# Mutations in a minibinder against a Croceicoccus peptidoglycan DD-metalloendopeptidase family protein

The target was a peptidoglycan DD-metalloendopeptidase family protein from Croceicoccus.

Target sequence: MRGVVILLVSLSMPLASAAGSGASAAEPPGHGPAPRDRDTAANRRLPVEGTILSAYHARDAAGLRNPGVTIAARASAPVIAPRAGEIAFAGPFRGHGMVVIIRHPARLTSVIAGLGELAVVPGQPVGRGALLGRAGGDPARIFYQIRCDGRPIDPLRVSEGEDR

Starting binder sequence: MSEVDRILEELFEVVKAYYRKYKDTGETVQQALELFKELFQIGMDSILPVESEEEIDKKAKAKAEELKKELEQ

Predicted complex (target, then binder):
Amino acid sequence: MRGVVILLVSLSMPLASAAGSGASAAEPPGHGPAPRDRDTAANRRLPVEGTILSAYHARDAAGLRNPGVTIAARASAPVIAPRAGEIAFAGPFRGHGMVVIIRHPARLTSVIAGLGELAVVPGQPVGRGALLGRAGGDPARIFYQIRCDGRPIDPLRVSEGEDR
Amino acid sequence: MSEVDRILEELFEVVKAYYRKYKDTGETVQQALELFKELFQIGMDSILPVESEEEIDKKAKAKAEELKKELEQ
Repeated sequence: MRGVVILLVSLSMPLASAAGSGASAAEPPGHGPAPRDRDTAANRRLPVEGTILSAYHARDAAGLRNPGVTIAARASAPVIAPRAGEIAFAGPFRGHGMVVIIRHPARLTSVIAGLGELAVVPGQPVGRGALLGRAGGDPARIFYQIRCDGRPIDPLRVSEGEDR
Repeated sequence: MSEVDRILEELFEVVKAYYRKYKDTGETVQQALELFKELFQIGMDSILPVESEEEIDKKAKAKAEELKKELEQ
């Protein structure tokens, strides 16, 4: 299903440099990725409770890799912020339902699509676990992606803080 | 008009409207262009384009530059 990921690197003004120099090592000490619960999003790394239908890099029927994860959830399931950040976008976009984009420190961005209701507005700061909205559709399917410097990475391998 | 062209035209209007609504609360042109890039990747996830990667990239860059000029006026 997924097409080619197109990077628009040259479109930007000079990239925001010095993210490393200005960022503190605010991530609390932690071990690597938490053990995976098979086929469950009850693990605190995902924005919605549900079952992973398509994991990061899983191939679809056309052989294209998933640039994030796709989660089957209950209709109207609450969708939460997986990491603290600021809302960069919250609104409808094409056939993806409502889309929320969250910018985080260290050039990380979360993309969450498939919501039917939004509880946030652009510019709003959110903490981890903050309600973003509710899943749309019946059955509900939530797409979740993390990008580092514009490139998709495995959302389940991104280090998370030890906060609650 | 290809599906890629339609995504780019829709995205131009979406990001322009978004920037105009939120510029007074701190949205910058650079942030709007990053949003354009992010939304483009999402739009492309739902299609199988007939254009080559090089052609798509060229189209996207051209539209983004047009958007940048529009927002800077």

All structures, and the binding outcomes drawn from them, were computed rather than measured.

## Alanine 64 to leucine

Mutating binder alanine 64 to leucine left predicted binding about on par with the starting design. Neither side chain at this helix 3 position made steady contact with the target. The binder settled somewhat differently, but the starting design was retained.

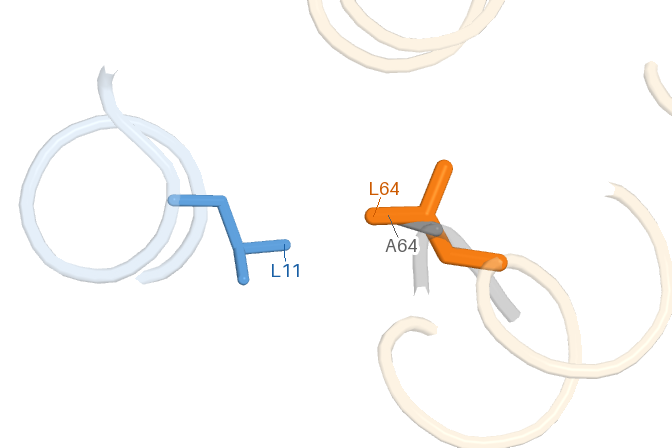
Binder alanine 64 to leucine near target Leu11, with the old side chain in gray, the new one in orange and target residues in blue. Throughout, dashed lines are the polar contacts of just the one model drawn; the description keeps to bonds found in a majority of the models.

## Aspartate 57 to serine

For aspartate 57 to serine, predicted binding was far lower, and the variant was dropped. Asp57, in binder helix 3, had no steady target contact, yet the variant could not be placed reliably on the target. The contacts did not explain this result.

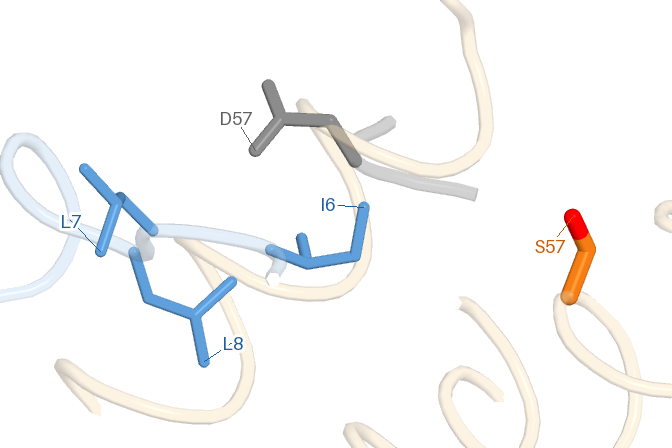
Aspartate 57 to serine, overlaid on the earlier design's pose, with target Ile6, Leu7 and Leu8.

## Leucine 35 to tyrosine

By the model's reckoning, the leucine 35 to tyrosine variant was a much weaker binder than the starting design. Leu35, in helix 2, had rested against target Phe89, whereas the variant had no dependable binding position. The larger ring and its polar hydroxyl may not have fitted there, and leucine was kept.

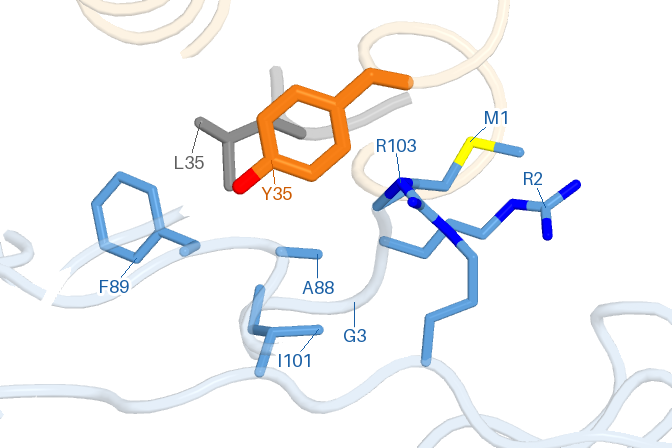
Leucine 35 to tyrosine, with target Ala88, Phe89, Ile101 and Arg103.

## Glutamate 38 to isoleucine

The sequence containing glutamate 38 to isoleucine was predicted to bind more tightly and became the best design so far. Glu38, in helix 2, had formed a salt bridge with target Arg103 and a backbone hydrogen bond with target Arg147. Ile38 instead lay against target Ile101, and the repositioned binder brought its Gln31 against Arg103. A compact hydrophobic side chain apparently suited this spot better than a charged one.

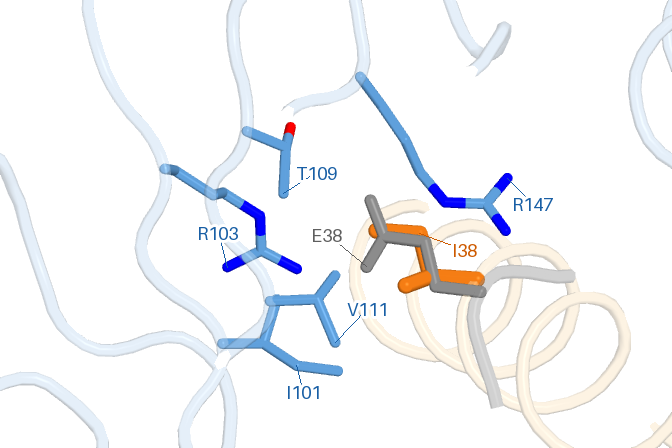
Glutamate 38 to isoleucine, with target Ile101, Arg103, Val111 and Arg147.

## Isoleucine 42 to alanine

Were the binder to take on isoleucine 42 to alanine, the predicted result would be a large loss of binding. Ile42, in helix 2, had touched target Phe93, His96 and Val111, while Ala42 held no steady contact in the shifted complex. A methyl group was probably too short to reach this largely hydrophobic patch. The mutation was discarded.

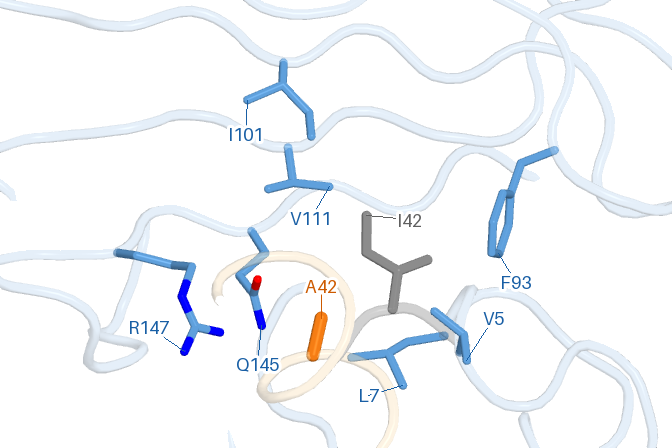
Isoleucine 42 to alanine, with target Phe93, Ile101 and Val111.

## Isoleucine 38 to tyrosine

Isoleucine 38 to tyrosine gave a binder predicted to be far looser than the best design so far. Binder Ile38 had sat against target Ile101, but with tyrosine no trustworthy complex emerged. The site seemed unable to accommodate a phenolic ring, and isoleucine stayed.

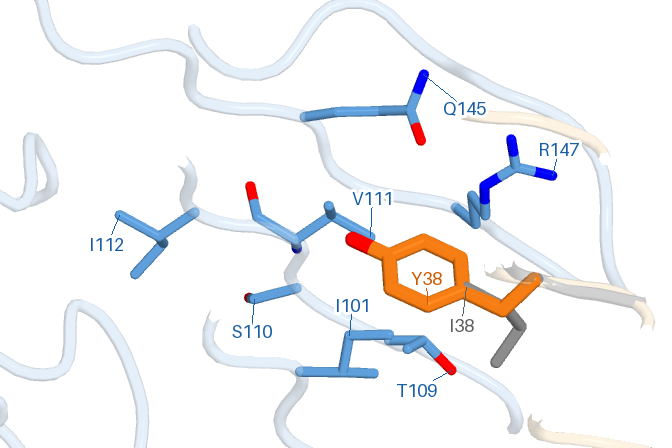
Isoleucine 38 to tyrosine, overlaid on the earlier design's pose, with target Ile101, Thr109, Val111 and Arg147.

## Glutamate 10 to arginine

For glutamate 10 to arginine, computed binding was lower, so glutamate remained. Glu10, in helix 1, had lain along target Arg94 and formed a salt bridge with it. Arg10 put a positive charge there instead, presumably causing repulsion. The binder moved, losing the contact of its Ile7 with Arg94 and the hydrogen bond from its Gln41 to target Arg147.

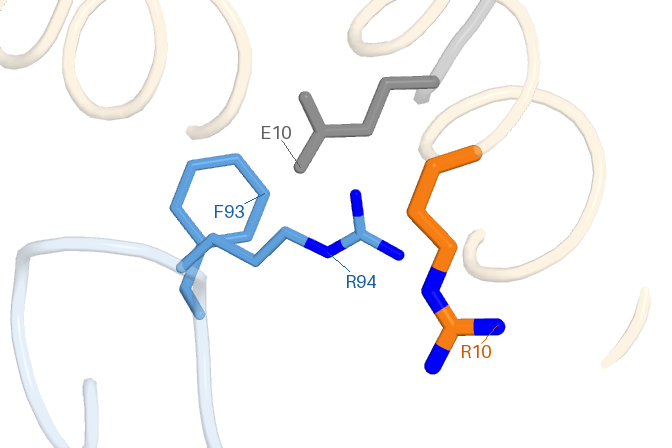
Glutamate 10 to arginine, with target Phe93 and Arg94.

## Isoleucine 42 to leucine

The model rated the isoleucine 42 to leucine variant a stronger binder, and it became the best design so far. In an adjusted pose, Leu42 kept the contacts with target Phe93 and His96, exchanged Val111 for Val99 and Phe143, and added a backbone hydrogen bond with His96. Leucine matches isoleucine in size but branches farther from the backbone, which may have let it fill this patch more fully.

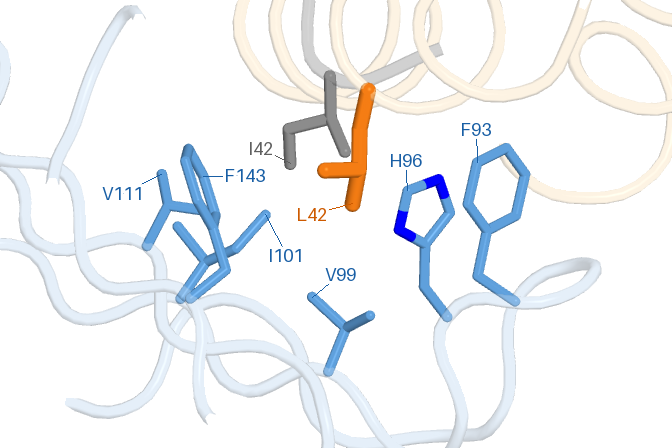
Isoleucine 42 to leucine, with target Phe93, His96, Val99, Val111 and Phe143.

## Glycine 43 to isoleucine

The sequence containing glycine 43 to isoleucine was predicted to bind more loosely and was set aside. Gly43, in helix 2, had only grazed target Phe93, Arg94 and His96, whereas Ile43 pressed against Phe93 and Arg94. Binder Asp45 also reached target Pro67, but binder Ile7 left Arg94 and binder Ile38 left target Ile101 and Val111. The added bulk may have levered the binder away from more useful contacts.

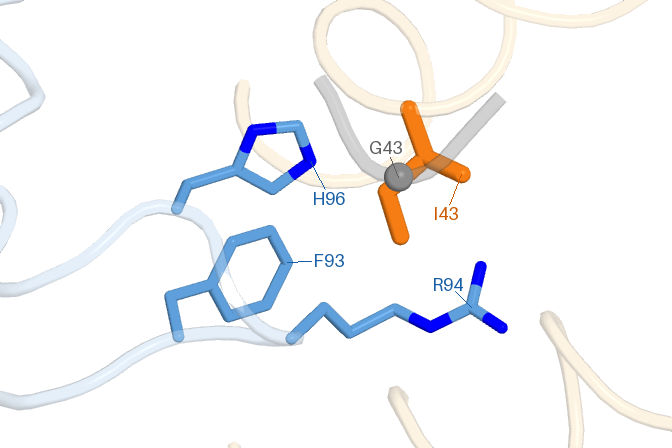
Glycine 43 to isoleucine, with target Phe93, Arg94 and His96.

## Glutamine 31 to aspartate and leucine 42 to isoleucine

Were the binder to take on both glutamine 31 to aspartate and leucine 42 to isoleucine, a large loss of binding would be expected. In helix 2, Asp31 preserved the backbone hydrogen bond with target Arg103 but no longer lay against that residue. Ile42 touched target Phe93 and Val111, giving up His96, Val99 and Phe143, and binder Ile38 slipped off Val111. The reversal at position 42 probably contributed, although the share due to aspartate was unresolved. Neither mutation was kept.

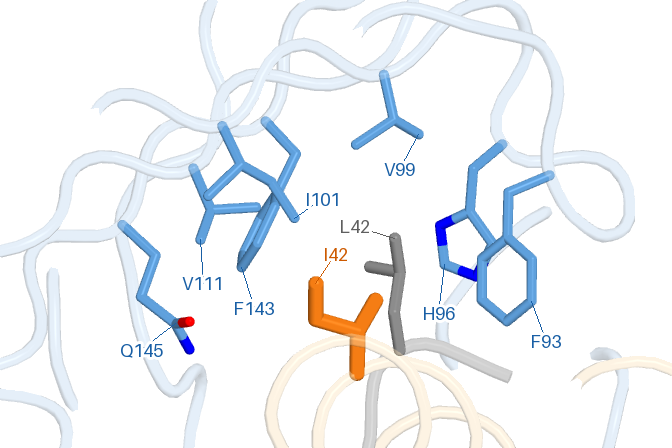
Leucine 42 to isoleucine, with target Phe93, His96, Val99, Val111 and Phe143.

## Glutamate 27 to tyrosine and serine 46 to phenylalanine

Glutamate 27 to tyrosine with serine 46 to phenylalanine gave a far looser predicted binder, and both were dropped. The binder's loop residue Glu27 had formed a salt bridge with target Arg103, while Tyr27 merely brushed target Ala88. In helix 2, Ser46 had skimmed target Arg94 and His96, and Phe46 leaned on His96.

The displaced binder gained a contact between its Asp45 and target Pro67, but its Tyr18, Gln31 and Ile38 lost interactions with target Ala88, Arg103 and Val111, respectively. Weaker anchoring at Arg103 was a plausible cause, though the mutations were not separated.

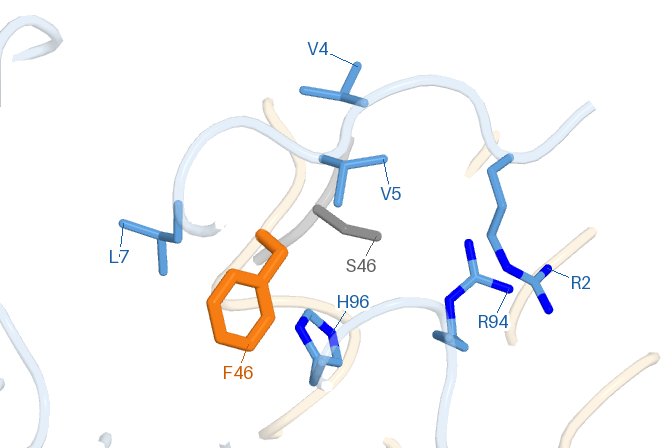
Serine 46 to phenylalanine, with target Arg94 and His96.

## Tyrosine 22 to asparagine and isoleucine 47 to valine

For tyrosine 22 to asparagine with isoleucine 47 to valine, predicted binding was lower, and neither was carried forward. Tyr22, in helix 1, had covered target Pro122, a contact the shorter Asn22 did not sustain. Binder loop position 47 stayed marginal, brushing target Val4 before and Arg94 afterward. Binder Glu10 also stopped lying against Arg94 as the complex shifted. Aromatic rings stack well on proline, so losing the tyrosine may have mattered, but it was not tested alone.

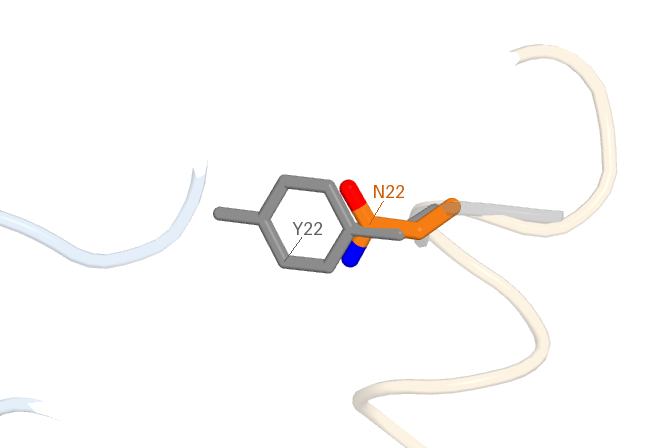
Tyrosine 22 to asparagine, with the old binder overlaid on the new pose and no target residue near enough to be drawn.

## Valine 14 to leucine and alanine 60 to phenylalanine

By the model's reckoning, valine 14 to leucine with alanine 60 to phenylalanine made a stronger binder, which became the best design so far. Val14, in helix 1, had scarcely reached target Phe89, while the longer Leu14 settled against it in an altered pose. Position 60, in helix 3, had no steady target contact with either side chain. Leu14 offered the more visible explanation, but this variant could not apportion the gain.

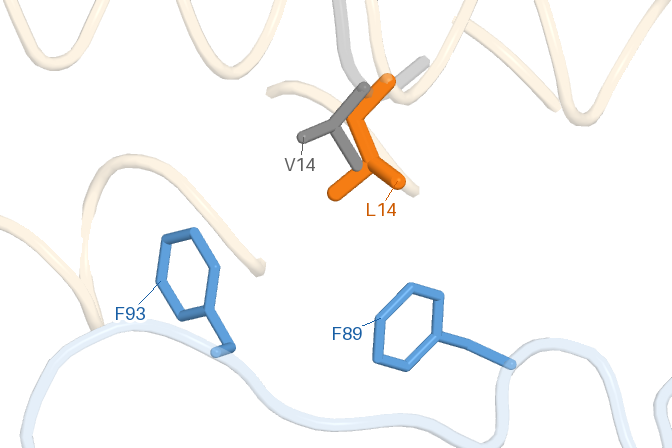
Valine 14 to leucine, with target Phe89 and Phe93.

## Isoleucine 38 to phenylalanine

The sequence containing isoleucine 38 to phenylalanine was predicted to bind far more loosely and was discarded. Ile38 had nestled among target Ile101, Val111 and Arg147, whereas Phe38 met Val111, Phe143 and Gln145. In the rearranged complex, binder Glu10 gained contacts with target Phe93 and the Arg94 backbone, and binder Tyr18 hydrogen-bonded to target Arg103. However, binder Tyr18 and Tyr22 both left target Pro122, and binder Gln31 lost its backbone hydrogen bond with Arg103. Together with the tyrosine result, this suggested that an aromatic ring was too bulky here, even without a hydroxyl.

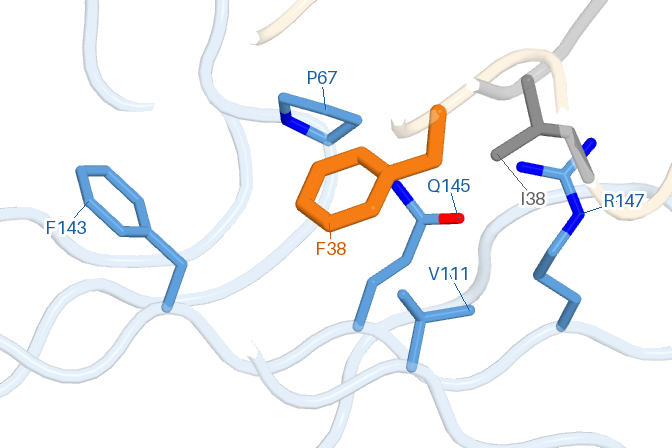
Isoleucine 38 to phenylalanine, with the old binder overlaid on the new pose, beside target Val111, Phe143, Gln145 and Arg147.

## Isoleucine 38 to leucine

Were the binder to take on isoleucine 38 to leucine, the modelled result would be a loss of binding. Leu38 touched the same target residues, Ile101, Val111 and Arg147. Yet the binder moved, its Glu34 lost a salt bridge with target Arg103, and its Leu42 left target Phe143. Isoleucine, which was retained, may have seated helix 2 better by branching close to the backbone.

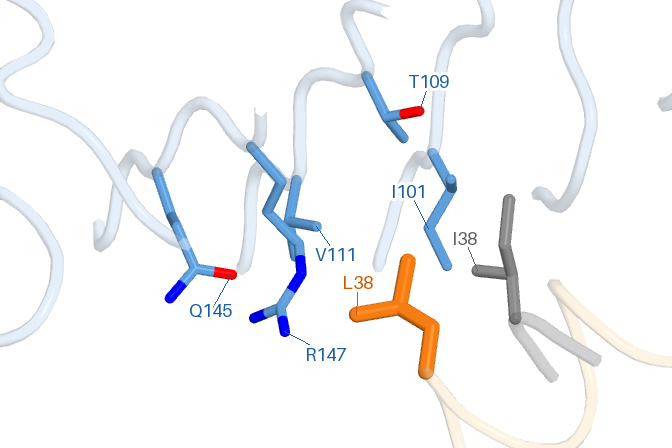
Isoleucine 38 to leucine, with target Ile101, Val111 and Arg147.

## Lysine 37 to valine and serine 46 to phenylalanine

Lysine 37 to valine with serine 46 to phenylalanine left predicted binding about level with the best design so far, which was retained. In helix 2, both Lys37 and Val37 only grazed target Arg147. Phe46 replaced serine's glancing contacts with a closer fit against target Gly95 and His96, and the pose changed, without net benefit. This hinted that tyrosine 27 had been the costlier part of the earlier pair containing Phe46, although the backgrounds differed.

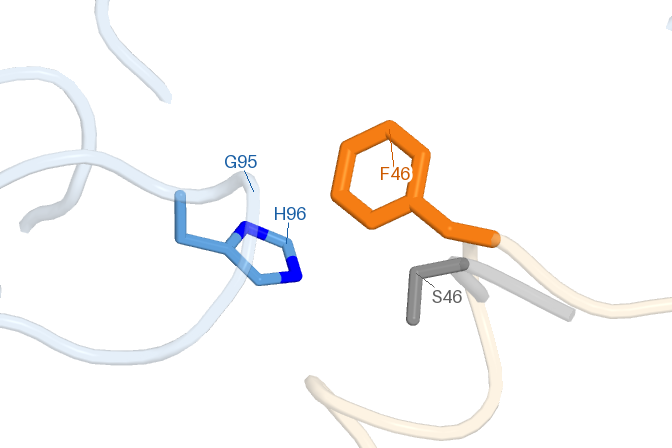
Serine 46 to phenylalanine, with the old binder overlaid on the new pose, beside target Gly95 and His96.

## Leucine 14 to valine and isoleucine 38 to leucine

For leucine 14 to valine with isoleucine 38 to leucine, computed binding was far lower, and both were rejected. Val14 again fell almost short of target Phe89, while Leu38 kept the same neighbors as isoleucine. The shifted binder lost the salt bridge from its Glu34 to target Arg103, and its Leu35 and Leu42 left target Phe89 and His96, respectively. The drop exceeded that for Leu38 alone, supporting a contribution from Leu14.

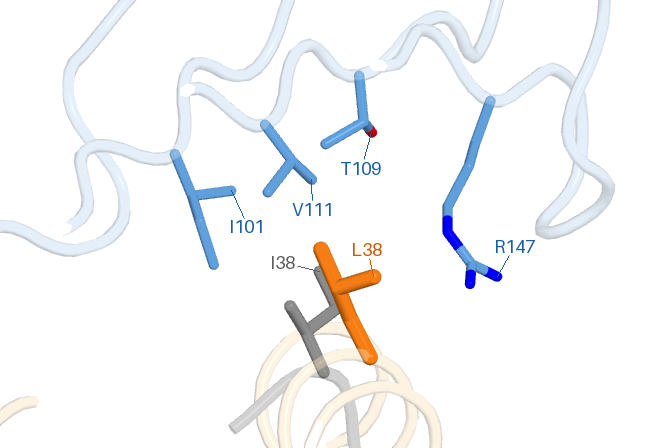
Isoleucine 38 to leucine, with target Ile101, Thr109, Val111 and Arg147.

## Leucine 39 to valine

The model judged the leucine 39 to valine variant a much weaker binder, so leucine stayed. Leu39, in helix 2, had spanned target Phe89, Phe93 and Ile101, but Val39 reached only Phe93. The binder also moved, breaking the salt bridge between its Glu34 and target Arg103. The shorter side chain probably left the hydrophobic center of the interface underfilled.

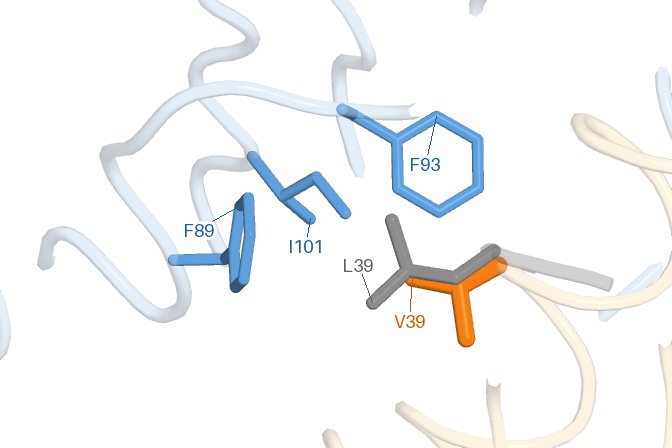
Leucine 39 to valine, with target Phe89, Phe93 and Ile101.

## The final design

The best design overall carried valine 14 to leucine, glutamate 38 to isoleucine, isoleucine 42 to leucine and alanine 60 to phenylalanine. It was predicted to bind far better than the starting design, with a confidently modelled interface.

Final binder sequence: MSEVDRILEELFELVKAYYRKYKDTGETVQQALELFKILFQLGMDSILPVESEEEIDKKFKAKAEELKKELEQ

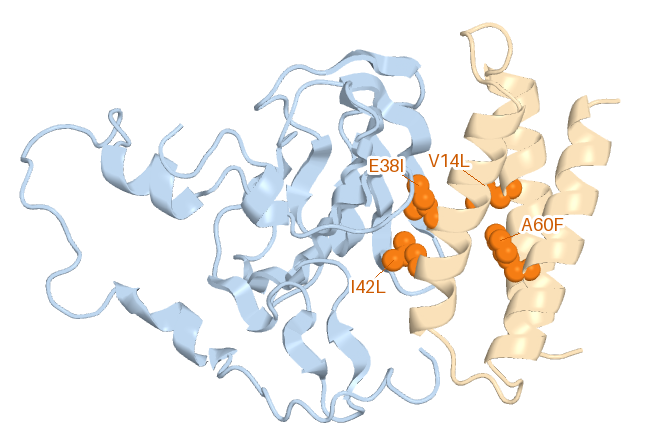
The whole final complex, with the target in pale blue, the binder in pale orange and side chains that differ from the start as orange spheres.

## What the predictions favored against this target

The predictions favored closely fitted aliphatic side chains over the target's hydrophobic strands. On the binder, these were leucines at 14 and 35 against target Phe89, leucine at 39 across Phe89, Phe93 and Ile101, isoleucine at 38 against Ile101, Val111 and Arg147, and leucine at 42 among Phe93, His96, Val99 and Phe143. Branching mattered, since position 38 preferred isoleucine and position 42 leucine.

Around this center, the favored design paired binder Glu10 with target Arg94, binder Glu27, Gln31 and Glu34 with target Arg103, and binder Gln41 with target Arg147. Binder Tyr18 and Tyr22 covered target Pro122. Of these positions, only 10 was mutated alone.

The predictions disfavored tyrosine at binder position 35, aromatic rings at 38, shorter side chains at 14, 39 and 42, bulk at 43, positive charge at 10 and, for unexplained reasons, serine at 57. New contacts were of little use when they came at the expense of the existing fit.